Engineer: The target is thioredoxin from Desulfurobacteriaceae: MEVKLILFSSKECSRCLALKSKLKELALEFGALFEEVDIDENRELAAERMVFSAPVVVLEVDGRESARWAGIFPLFPIESLLRRISS

The starting binder is an antibody Fv: VH: EVQLQQSGPDLVKPGASVKISCKTSGYTFTDRIMHWVKQSHGKSLEWIGGIDPEDGETSYNQKFKDKATMTVDKSSSTGYMELRSLTSEDSAVYYCTRLENDYDKYAAFDYWGQGTLVTVSS VL: DIQMTQTTSSLSASLGDRVTITCSASQGIFDNVNWYQQKPDGTVKLLIYYTSRLQSGVPSRFSGSGSGTDYSLTISNLEPEDIATYYCQQVFQEPYTFGGGTKLEIK

Predicted structure:
């Protein structure tokens, strides 16, 4: 079972650096893969995934989206889902 | 002691705007996200949106995106929400609250303002 | 959007009773449920967060439980100050949504 956290970021996103750091730590804790996608450099992929601004975090299980978070959101709901998946 | 003190009740005419204030004390204003919640008479609570006082970034419930504008003033530790193009459907009590969002902590609206009644007259 | 449903809109009980208020989500929310008390004067207070965690200063007669889509708030020994409306809330995803509320009255 492959679990992946994807951070859709942009250069204009002031919170994305801190968010990236915390999401990498969270991914490591639960054995998940971490990927960052700059939406300004990956416009087609962002549009395809219905990502229109940063930040957006997508959690995938075996390549299928299980949940997403956008804007300003706490990290604990993401941790709670990761913890459920890994137990 | 954490407190969120809201501005007093407003009676306003249709088509006008109103700006509600939420003055905070007892914590560092920029350490928590401020959120706004609507309660129409006899109805449940509806989340309007949140604003990060550090940088002014916002997240809106899509239902309120064209109705509400949230702002902050760091120097006075005060948040604001402006409601525009008022109709009778905007008559409600509006609350400010804060989100406990330390990554080691659970997500919850742990302290609430006292509420601001907005009445839109015909 | 995740809908939160409290099927019981009002409830009457006697002092000292054990009262349970239920809440169901339209999808799994992984225990990201909070409970709030709204007094008749409009004052709102957090009671329970993350399904079962008691907020500081809240009496231990309040407890929460549940998993998946089904959650509950229990008051084990009803007291006069518990006259209020109780709301569940999911904080799993925006928009954060509340149940319709359960108004508790004491006979």
């Amino acid at each position: 079972m492959e679990v992946k956290l994807i951070l859709f970021s942009s250069k204009e996103c002031s919170r994305c650096l801190a968010l990236k750091s915390k999401l990498k730590e969270l991914a490591l804790e639960f054995g998940a893969l971490f990927e960052e996608v700059d939406i300004d450099e990956n416009r087609e992929l962002a549009a395809e995934r219905m990502v229109f601004s940063a930040p957006v975090v997508v959690l995938e299980v075996d390549g299928r989206e299980s949940a997403r978070w956008a804007g300003i959101f706490p990290l604990f709901p993401i941790e709670s889902l990761l913890r459920r998946i890994s137990s | 002691e954490v407190q969120l003190q809201q501005s007093g009740p407003d009676l306003v005419k249709p088509g006008a705007s109103v700006k509600i204030s939420c003055k905070t004390s007892g914590y560092t204003f920029t350490d928590r996200i401020m959120h706004w919640v609507k309660q129409s008479h006899g109805k449940s609570l509806e989340w309007i949106g949140g604003i990060d006082p550090e940088d002014g970034e916002t997240s809106y419930n899509q239902k309120f995106k064209d109705k509400a504008t949230m702002t902050v003033d760091k120097s006075s530790s005060t948040g604001y929400m402006e409601l525009r193009s008022l109709t009778s459907e905007d008559s409600a009590v509006y609350y400010c609250t804060r989100l406990e969002n330390d990554y080691d902590k659970y997500a919850a609206f742990d302290y609430w303002g006292q509420g601001t009644l907005v009445t839109v007259s015909s | 959007d995740i809908q939160m449903t409290q099927t019981t809109s009002s409830l009457s009980a006697s002092l000292g009773d054990r009262v349970t208020i239920t809440c169901s989500a339209s999808q799994g929310i992984f225990d990201n449920v909070n409970w709030y008390q709204q007094k008749p004067d409009g004052t709102v207070k957090l009671l329970i967060y993350y399904t079962s965690r008691l907020q500081s200063g809240v009496p231990s007669r309040f407890s929460g439980s549940g998993s998946g889509t089904d959650y509950s708030l229990t008051i084990s020994n009803l007291e006069p100050e518990d006259i209020a409306t109780y709301y569940c809330q999911q904080v799993f995803q925006e928009p954060y949504t509340f149940g319709g509320g359960t108004k508790l009255e004491i006979k």

Where does it sit?

Analyst: The heavy chain (HC) meets target S14, R15, K22 and the I72 to F76 stretch. The light chain (LC) covers strand residues R68 and W69 and a helix from F76 to R84. Numbering is sequential along each chain, and residues without HC or LC are the target's. All structures and binding effects here come from prediction, not laboratory measurement.

Engineer: HC I33 grazes I72, and HC E57 rests against R15. Say we make HC I33->G and HC E57->D. Predicted gain, loss, or no real change in binding?

Analyst: A large loss, with no reliable placement on the target. Glycine may leave a hollow beside I72, but the two swaps can't be separated here.

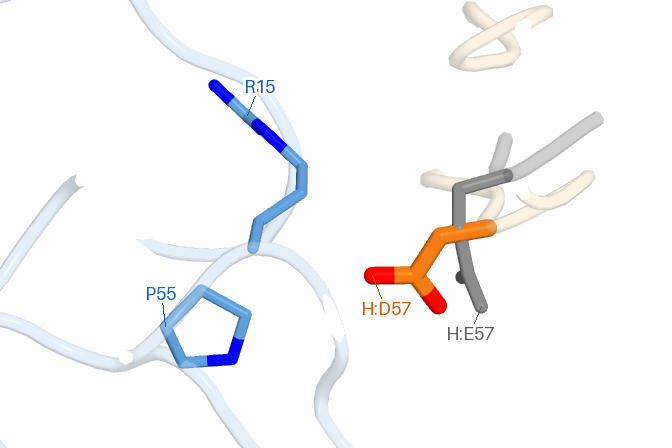
HC E57->D near target R15 and P55, with the old side chain gray, the new orange and target residues blue. The close-ups each come from a single predicted structure, whose polar contacts are dashed; only those that persist from model to model count as bonds in the text.

Engineer: LC F92 touches W69, P77 and L81 and hydrogen-bonds to W69 through its backbone. LC Q93 bonds to R68's backbone. Which way does predicted affinity move with LC F92->K and LC Q93->H?

Analyst: Sharply downward, and no convincing complex forms. Lysine plausibly puts a charge on a greasy patch, though histidine may share the blame.

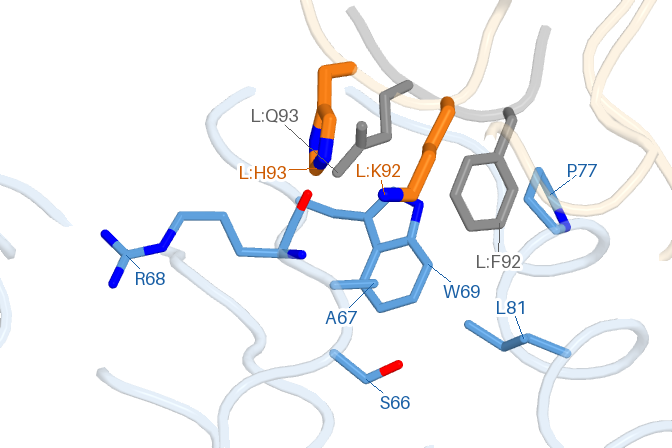
LC F92->K and LC Q93->H beside target R68, W69, P77 and L81.

Engineer: So if I introduce HC E57->A beside R15 and LC F92->G on that patch, does predicted binding go down?

Analyst: Yes, steeply, again without a dependable binding position. Both rounds removing LC F92 suggest its ring is an anchor, although neither isolates it.

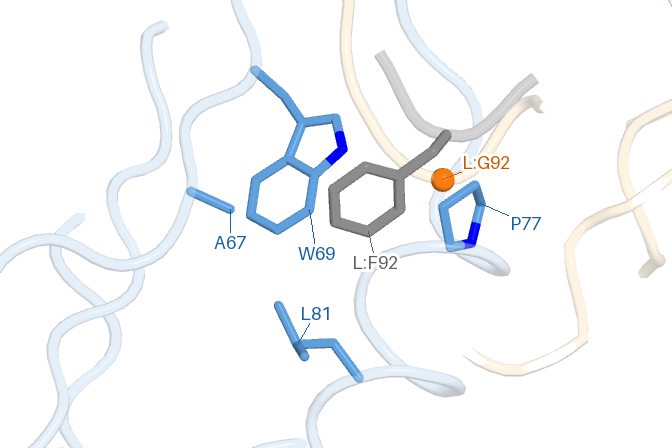
LC F92->G with target A67, W69, P77 and L81.

Engineer: HC Y106, in CDR-H3, leans on F76. With HC Y106->P, is a gain, a loss or no change expected?

Analyst: A gain, and this becomes the baseline. Proline still lies against F76. Its ring offers a nonpolar face and may also stiffen the loop.

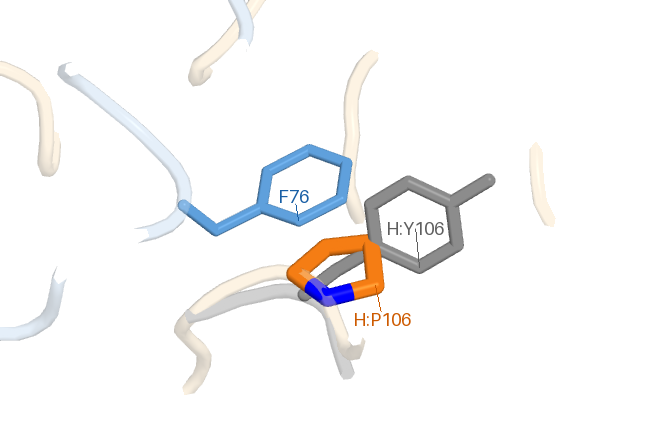
HC Y106->P beside target F76.

Engineer: HC Y103 contacts K22 and L75, while LC E94 skims A70 and I72. Where do HC Y103->D and LC E94->P take predicted affinity?

Analyst: Upward, so both stay. The aspartate forms a salt bridge with K22, and the proline brushes W69 and A70. HC I33 settles onto I72, and LC Q93 trades its R68 bond for contact with W69. Charge pairing or a firmer CDR-L3 could each contribute.

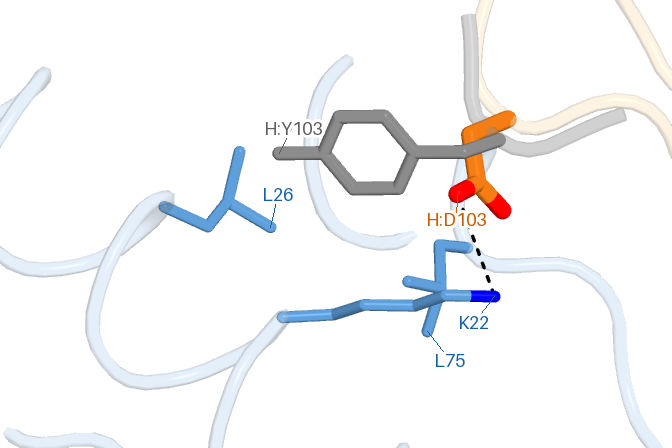
HC Y103->D with target K22, L26 and L75.

Engineer: LC F30, in CDR-L1, covers S80, L81 and R84. Does modelled binding fall with LC F30->L?

Analyst: Yes, a long way, so the baseline stands. Leucine touches the same three residues, while LC Q93 loses W69. Those contacts don't explain so large a drop.

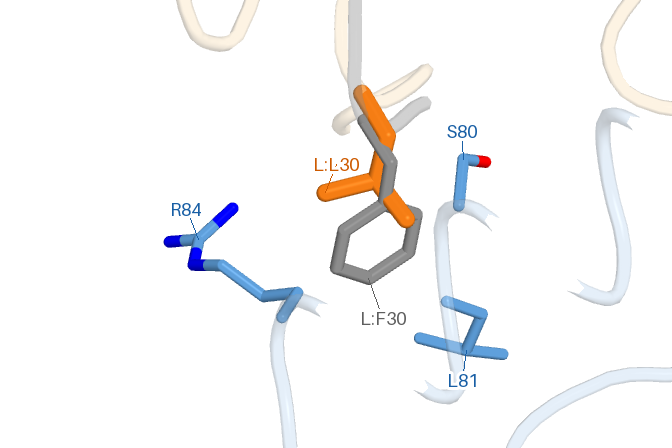
LC F30->L against target S80, L81 and R84.

Engineer: Say we try LC F30->V at that same spot, plus HC G50->P, where glycine scarcely reaches I72. What is the prediction?

Analyst: A gain, and both join the baseline. Valine keeps the three helix contacts, and proline nestles against I72. HC E57 takes over from HC D55 in pairing with R15, LC Q93 regains its R68 bond, and LC P94 meets W69. Filling space beside I72 may help, but neither swap is isolated, and why valine fares differently from leucine is unclear.

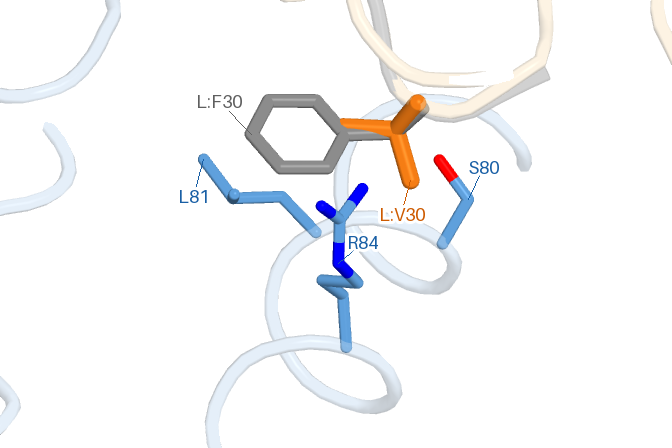
LC F30->V against target S80, L81 and R84.

Engineer: HC N101 and HC D104 only graze P74 and F76, respectively. Which direction does computed affinity take with HC N101->Y and HC D104->T?

Analyst: It stays about put, and neither is kept. Tyrosine finds no lasting partner and threonine remains at F76's edge, so both positions seem peripheral.

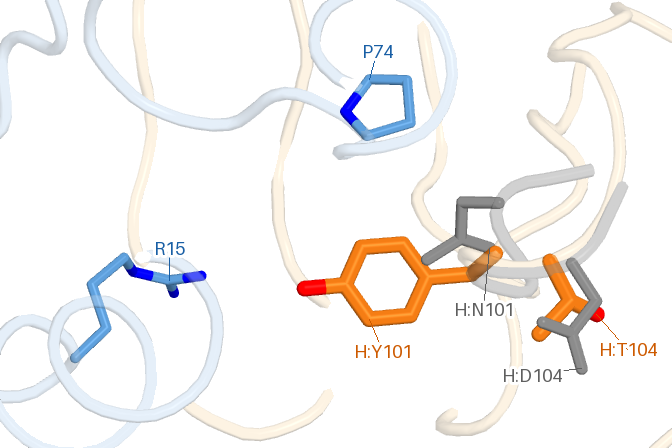
HC N101->Y and HC D104->T near target R15 and P74.

Engineer: HC D55 now just skims S14 and R15, and HC L99 sits on P74. If I introduce HC D55->E and HC L99->F, does predicted binding drop?

Analyst: No, it holds roughly steady, leaving the baseline unchanged. Glutamate makes no consistent contact. Phenylalanine covers P74, but HC A107 loses it, so the extra bulk may simply replace a neighbor's contribution.

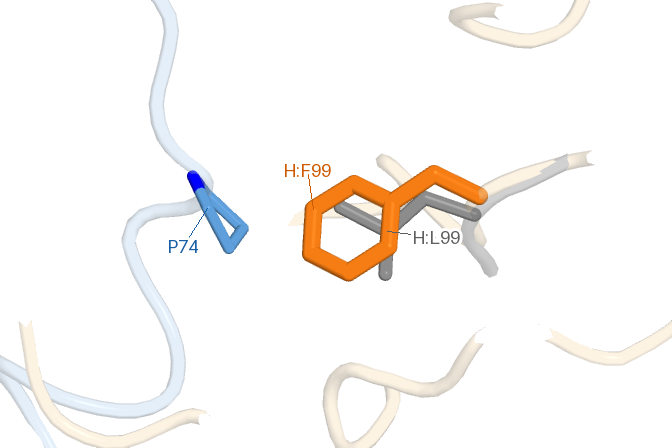
HC L99->F beside target P74.

Engineer: Take HC D55->E alone, at the fringe of S14 and R15. Gain, loss or neither in the prediction?

Analyst: No real change, so it isn't adopted. The longer acid again finds no stable partner, probably because HC D52 and HC E57 already serve R15. This suggests HC L99->F is about neutral too.

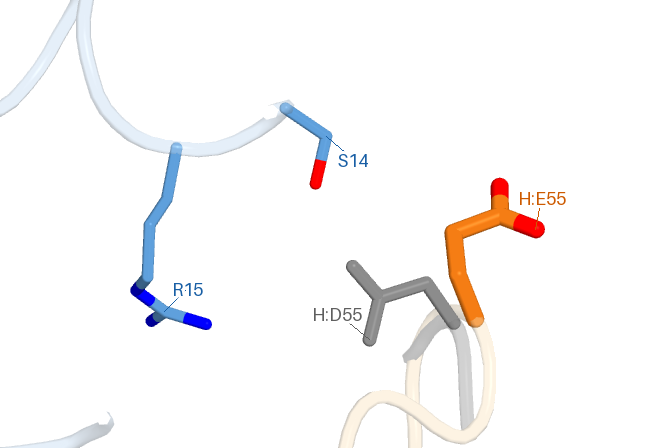
HC D55->E near target S14 and R15.

Engineer: HC D103 pairs with K22. How does expected affinity move with HC D103->E?

Analyst: Hardly at all, and aspartate stays. Glutamate preserves the salt bridge, while HC D55 regains one with R15. The flexible lysine can presumably meet either acid.

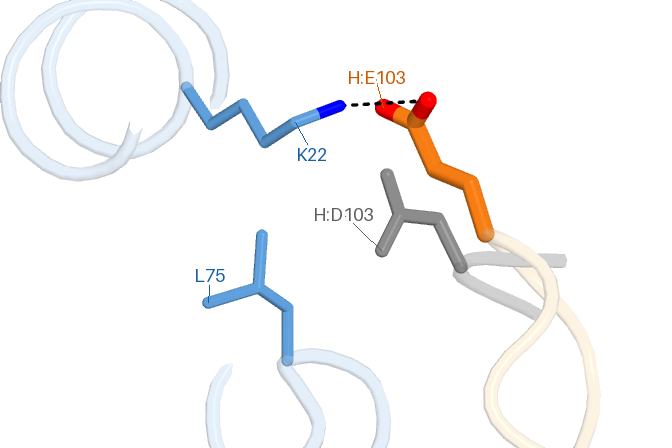
HC D103->E with target K22 and L75.

Engineer: HC K105 has only a glancing contact with F76. Does HC K105->M lower predicted binding?

Analyst: No, it stays about level, and we keep lysine. Methionine is just as marginal, so its greasiness probably finds little to bury.

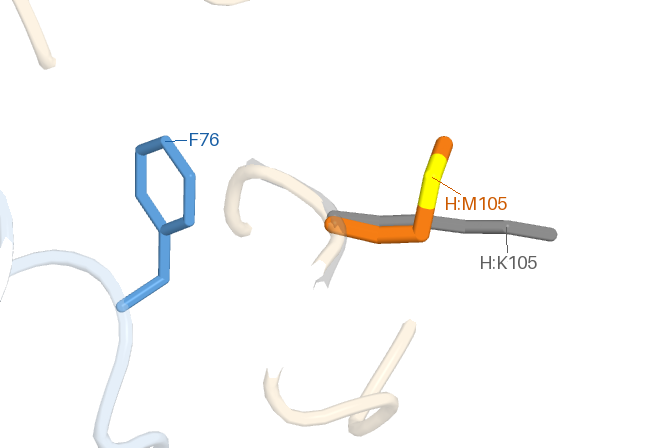
HC K105->M near target F76.

Engineer: Say we put HC K105->W at that edge of F76, along with LC P94->V, where proline rests on W69. Predicted gain or loss?

Analyst: A loss, so both are dropped. Tryptophan still only skims F76. Valine leaves W69 and just brushes A70, and LC Q93 loses both R68 and W69. That hints that proline holds CDR-L3 against the strand, though tryptophan could also be costly.

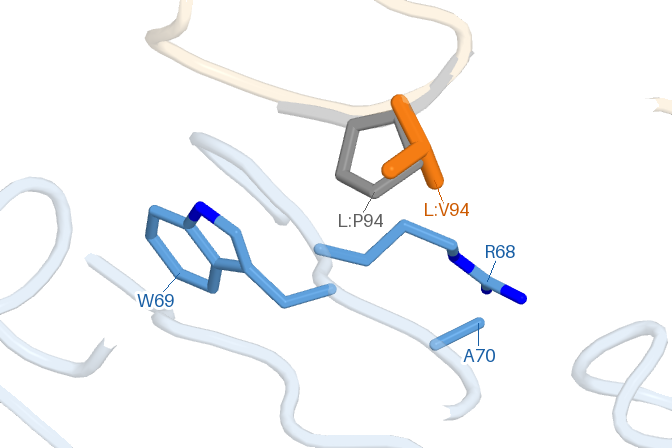
LC P94->V with target R68, W69 and A70.

Engineer: LC Y50 lies on F76, and LC Q93 engages W69 and R68's backbone. Where does modelled affinity go with LC Y50->K and LC Q93->Y?

Analyst: Far downward, and the baseline stands. The antibody docks differently: lysine bonds to S66's backbone, while tyrosine lies along M50, V51 and F52 and hydrogen-bonds to F52 and S53. Disturbing two original contacts likely undermines the old fit, and the new ones don't compensate.

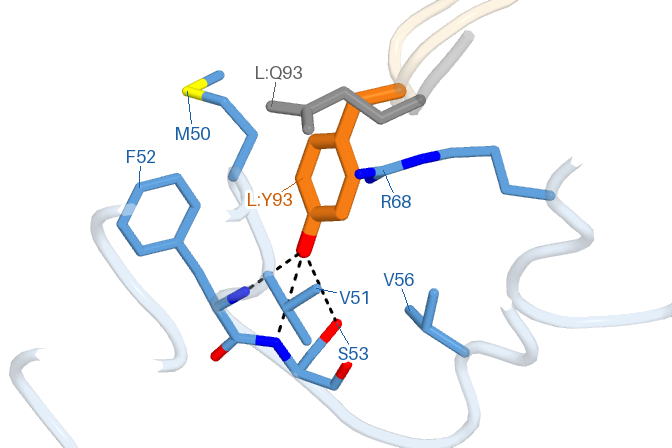
LC Q93->Y, with the two binders overlaid, near target M50, V51, F52, S53 and R68.

Engineer: HC E57 hydrogen-bonds to S14 and pairs with R15. If I introduce HC E57->F, does predicted binding go down?

Analyst: No, it is much the same, so glutamate remains. The ring spreads over R15, G71 and I72, perhaps repaying the lost polar bonds with packing.

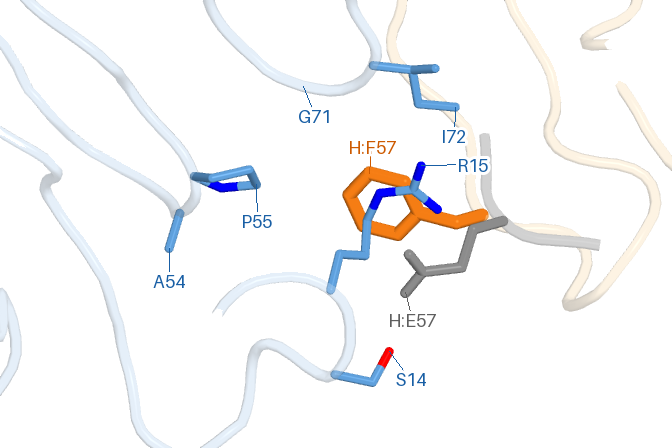
HC E57->F with target S14, R15, G71 and I72.

Engineer: HC P50 contacts I72, and HC P106 contacts F76. With HC P50->G and HC P106->S, is a gain, a loss or neither expected?

Analyst: A loss, so the prolines stay. Glycine hardly reaches I72, serine still touches F76, and HC E57 loses its R15 salt bridge. Less nonpolar surface and a looser backbone are plausible causes, and either swap could be responsible.

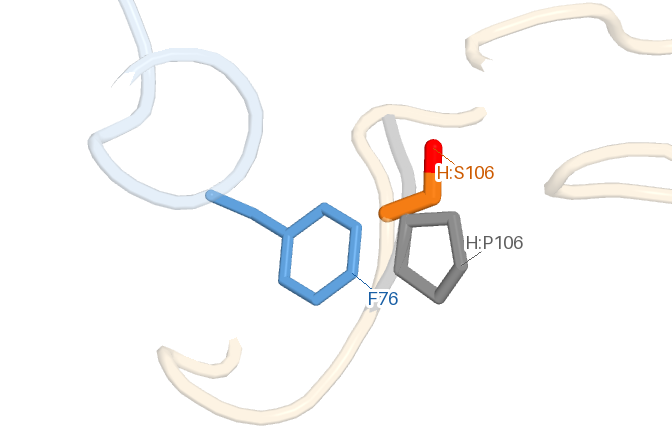
HC P106->S beside target F76.

Engineer: Which way does predicted affinity move with HC E57->D alone, where glutamate holds S14 and R15?

Analyst: Essentially nowhere, and the baseline stands. Aspartate keeps the R15 salt bridge and touches I72, but gives up S14. That points to HC I33->G as the trouble in the first round, although the baseline has changed since.

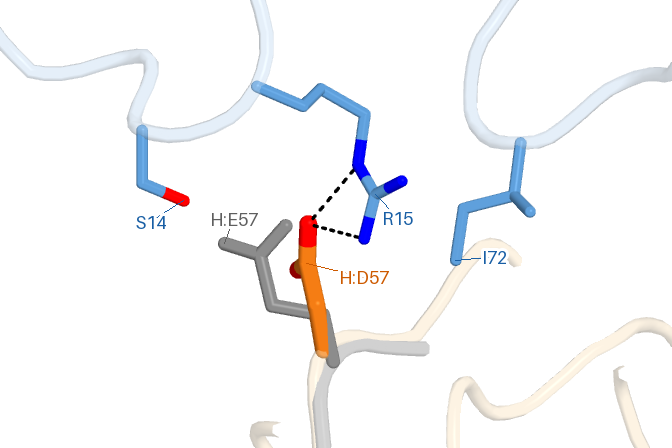
HC E57->D with target S14, R15 and I72.

Engineer: Which design comes out best overall?

Analyst: The one carrying HC G50->P, HC Y103->D, HC Y106->P, LC F30->V and LC E94->P. It is predicted to bind far better than the start, with a confidently modelled interface.

Its sequence is: VH: EVQLQQSGPDLVKPGASVKISCKTSGYTFTDRIMHWVKQSHGKSLEWIGPIDPEDGETSYNQKFKDKATMTVDKSSSTGYMELRSLTSEDSAVYYCTRLENDDDKPAAFDYWGQGTLVTVSS VL: DIQMTQTTSSLSASLGDRVTITCSASQGIVDNVNWYQQKPDGTVKLLIYYTSRLQSGVPSRFSGSGSGTDYSLTISNLEPEDIATYYCQQVFQPPYTFGGGTKLEIK

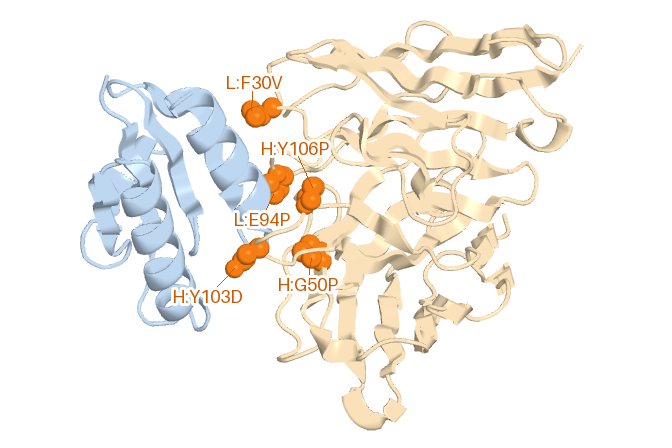
The whole final complex, with the target pale blue, the binder pale orange and side chains differing from the start as orange spheres.

Engineer: So what does this target want from a binder?

Analyst: The predictions favor nonpolar cover in the middle: HC I33 and HC P50 on I72, HC L99 and HC A107 on P74, and HC P106 and LC Y50 on F76. Along the strand and helix they favor aromatic LC F92 against W69 and L81, LC Q93 bonding to R68's backbone, LC P94 on W69, and LC V30 beside L81.

At the rim they favor acids, with HC D52 facing R15 and either aspartate or glutamate at HC 103 facing K22. HC 57 accepts either acid or phenylalanine, and the swaps at HC 55, 101, 104 and 105 bring no predicted gain.

They disfavor leucine at LC 30. On the evidence of paired swaps only, they also argue against glycine at HC 33, removing the rings of LC F92 or LC Y50, replacing LC Q93, and giving up the three prolines.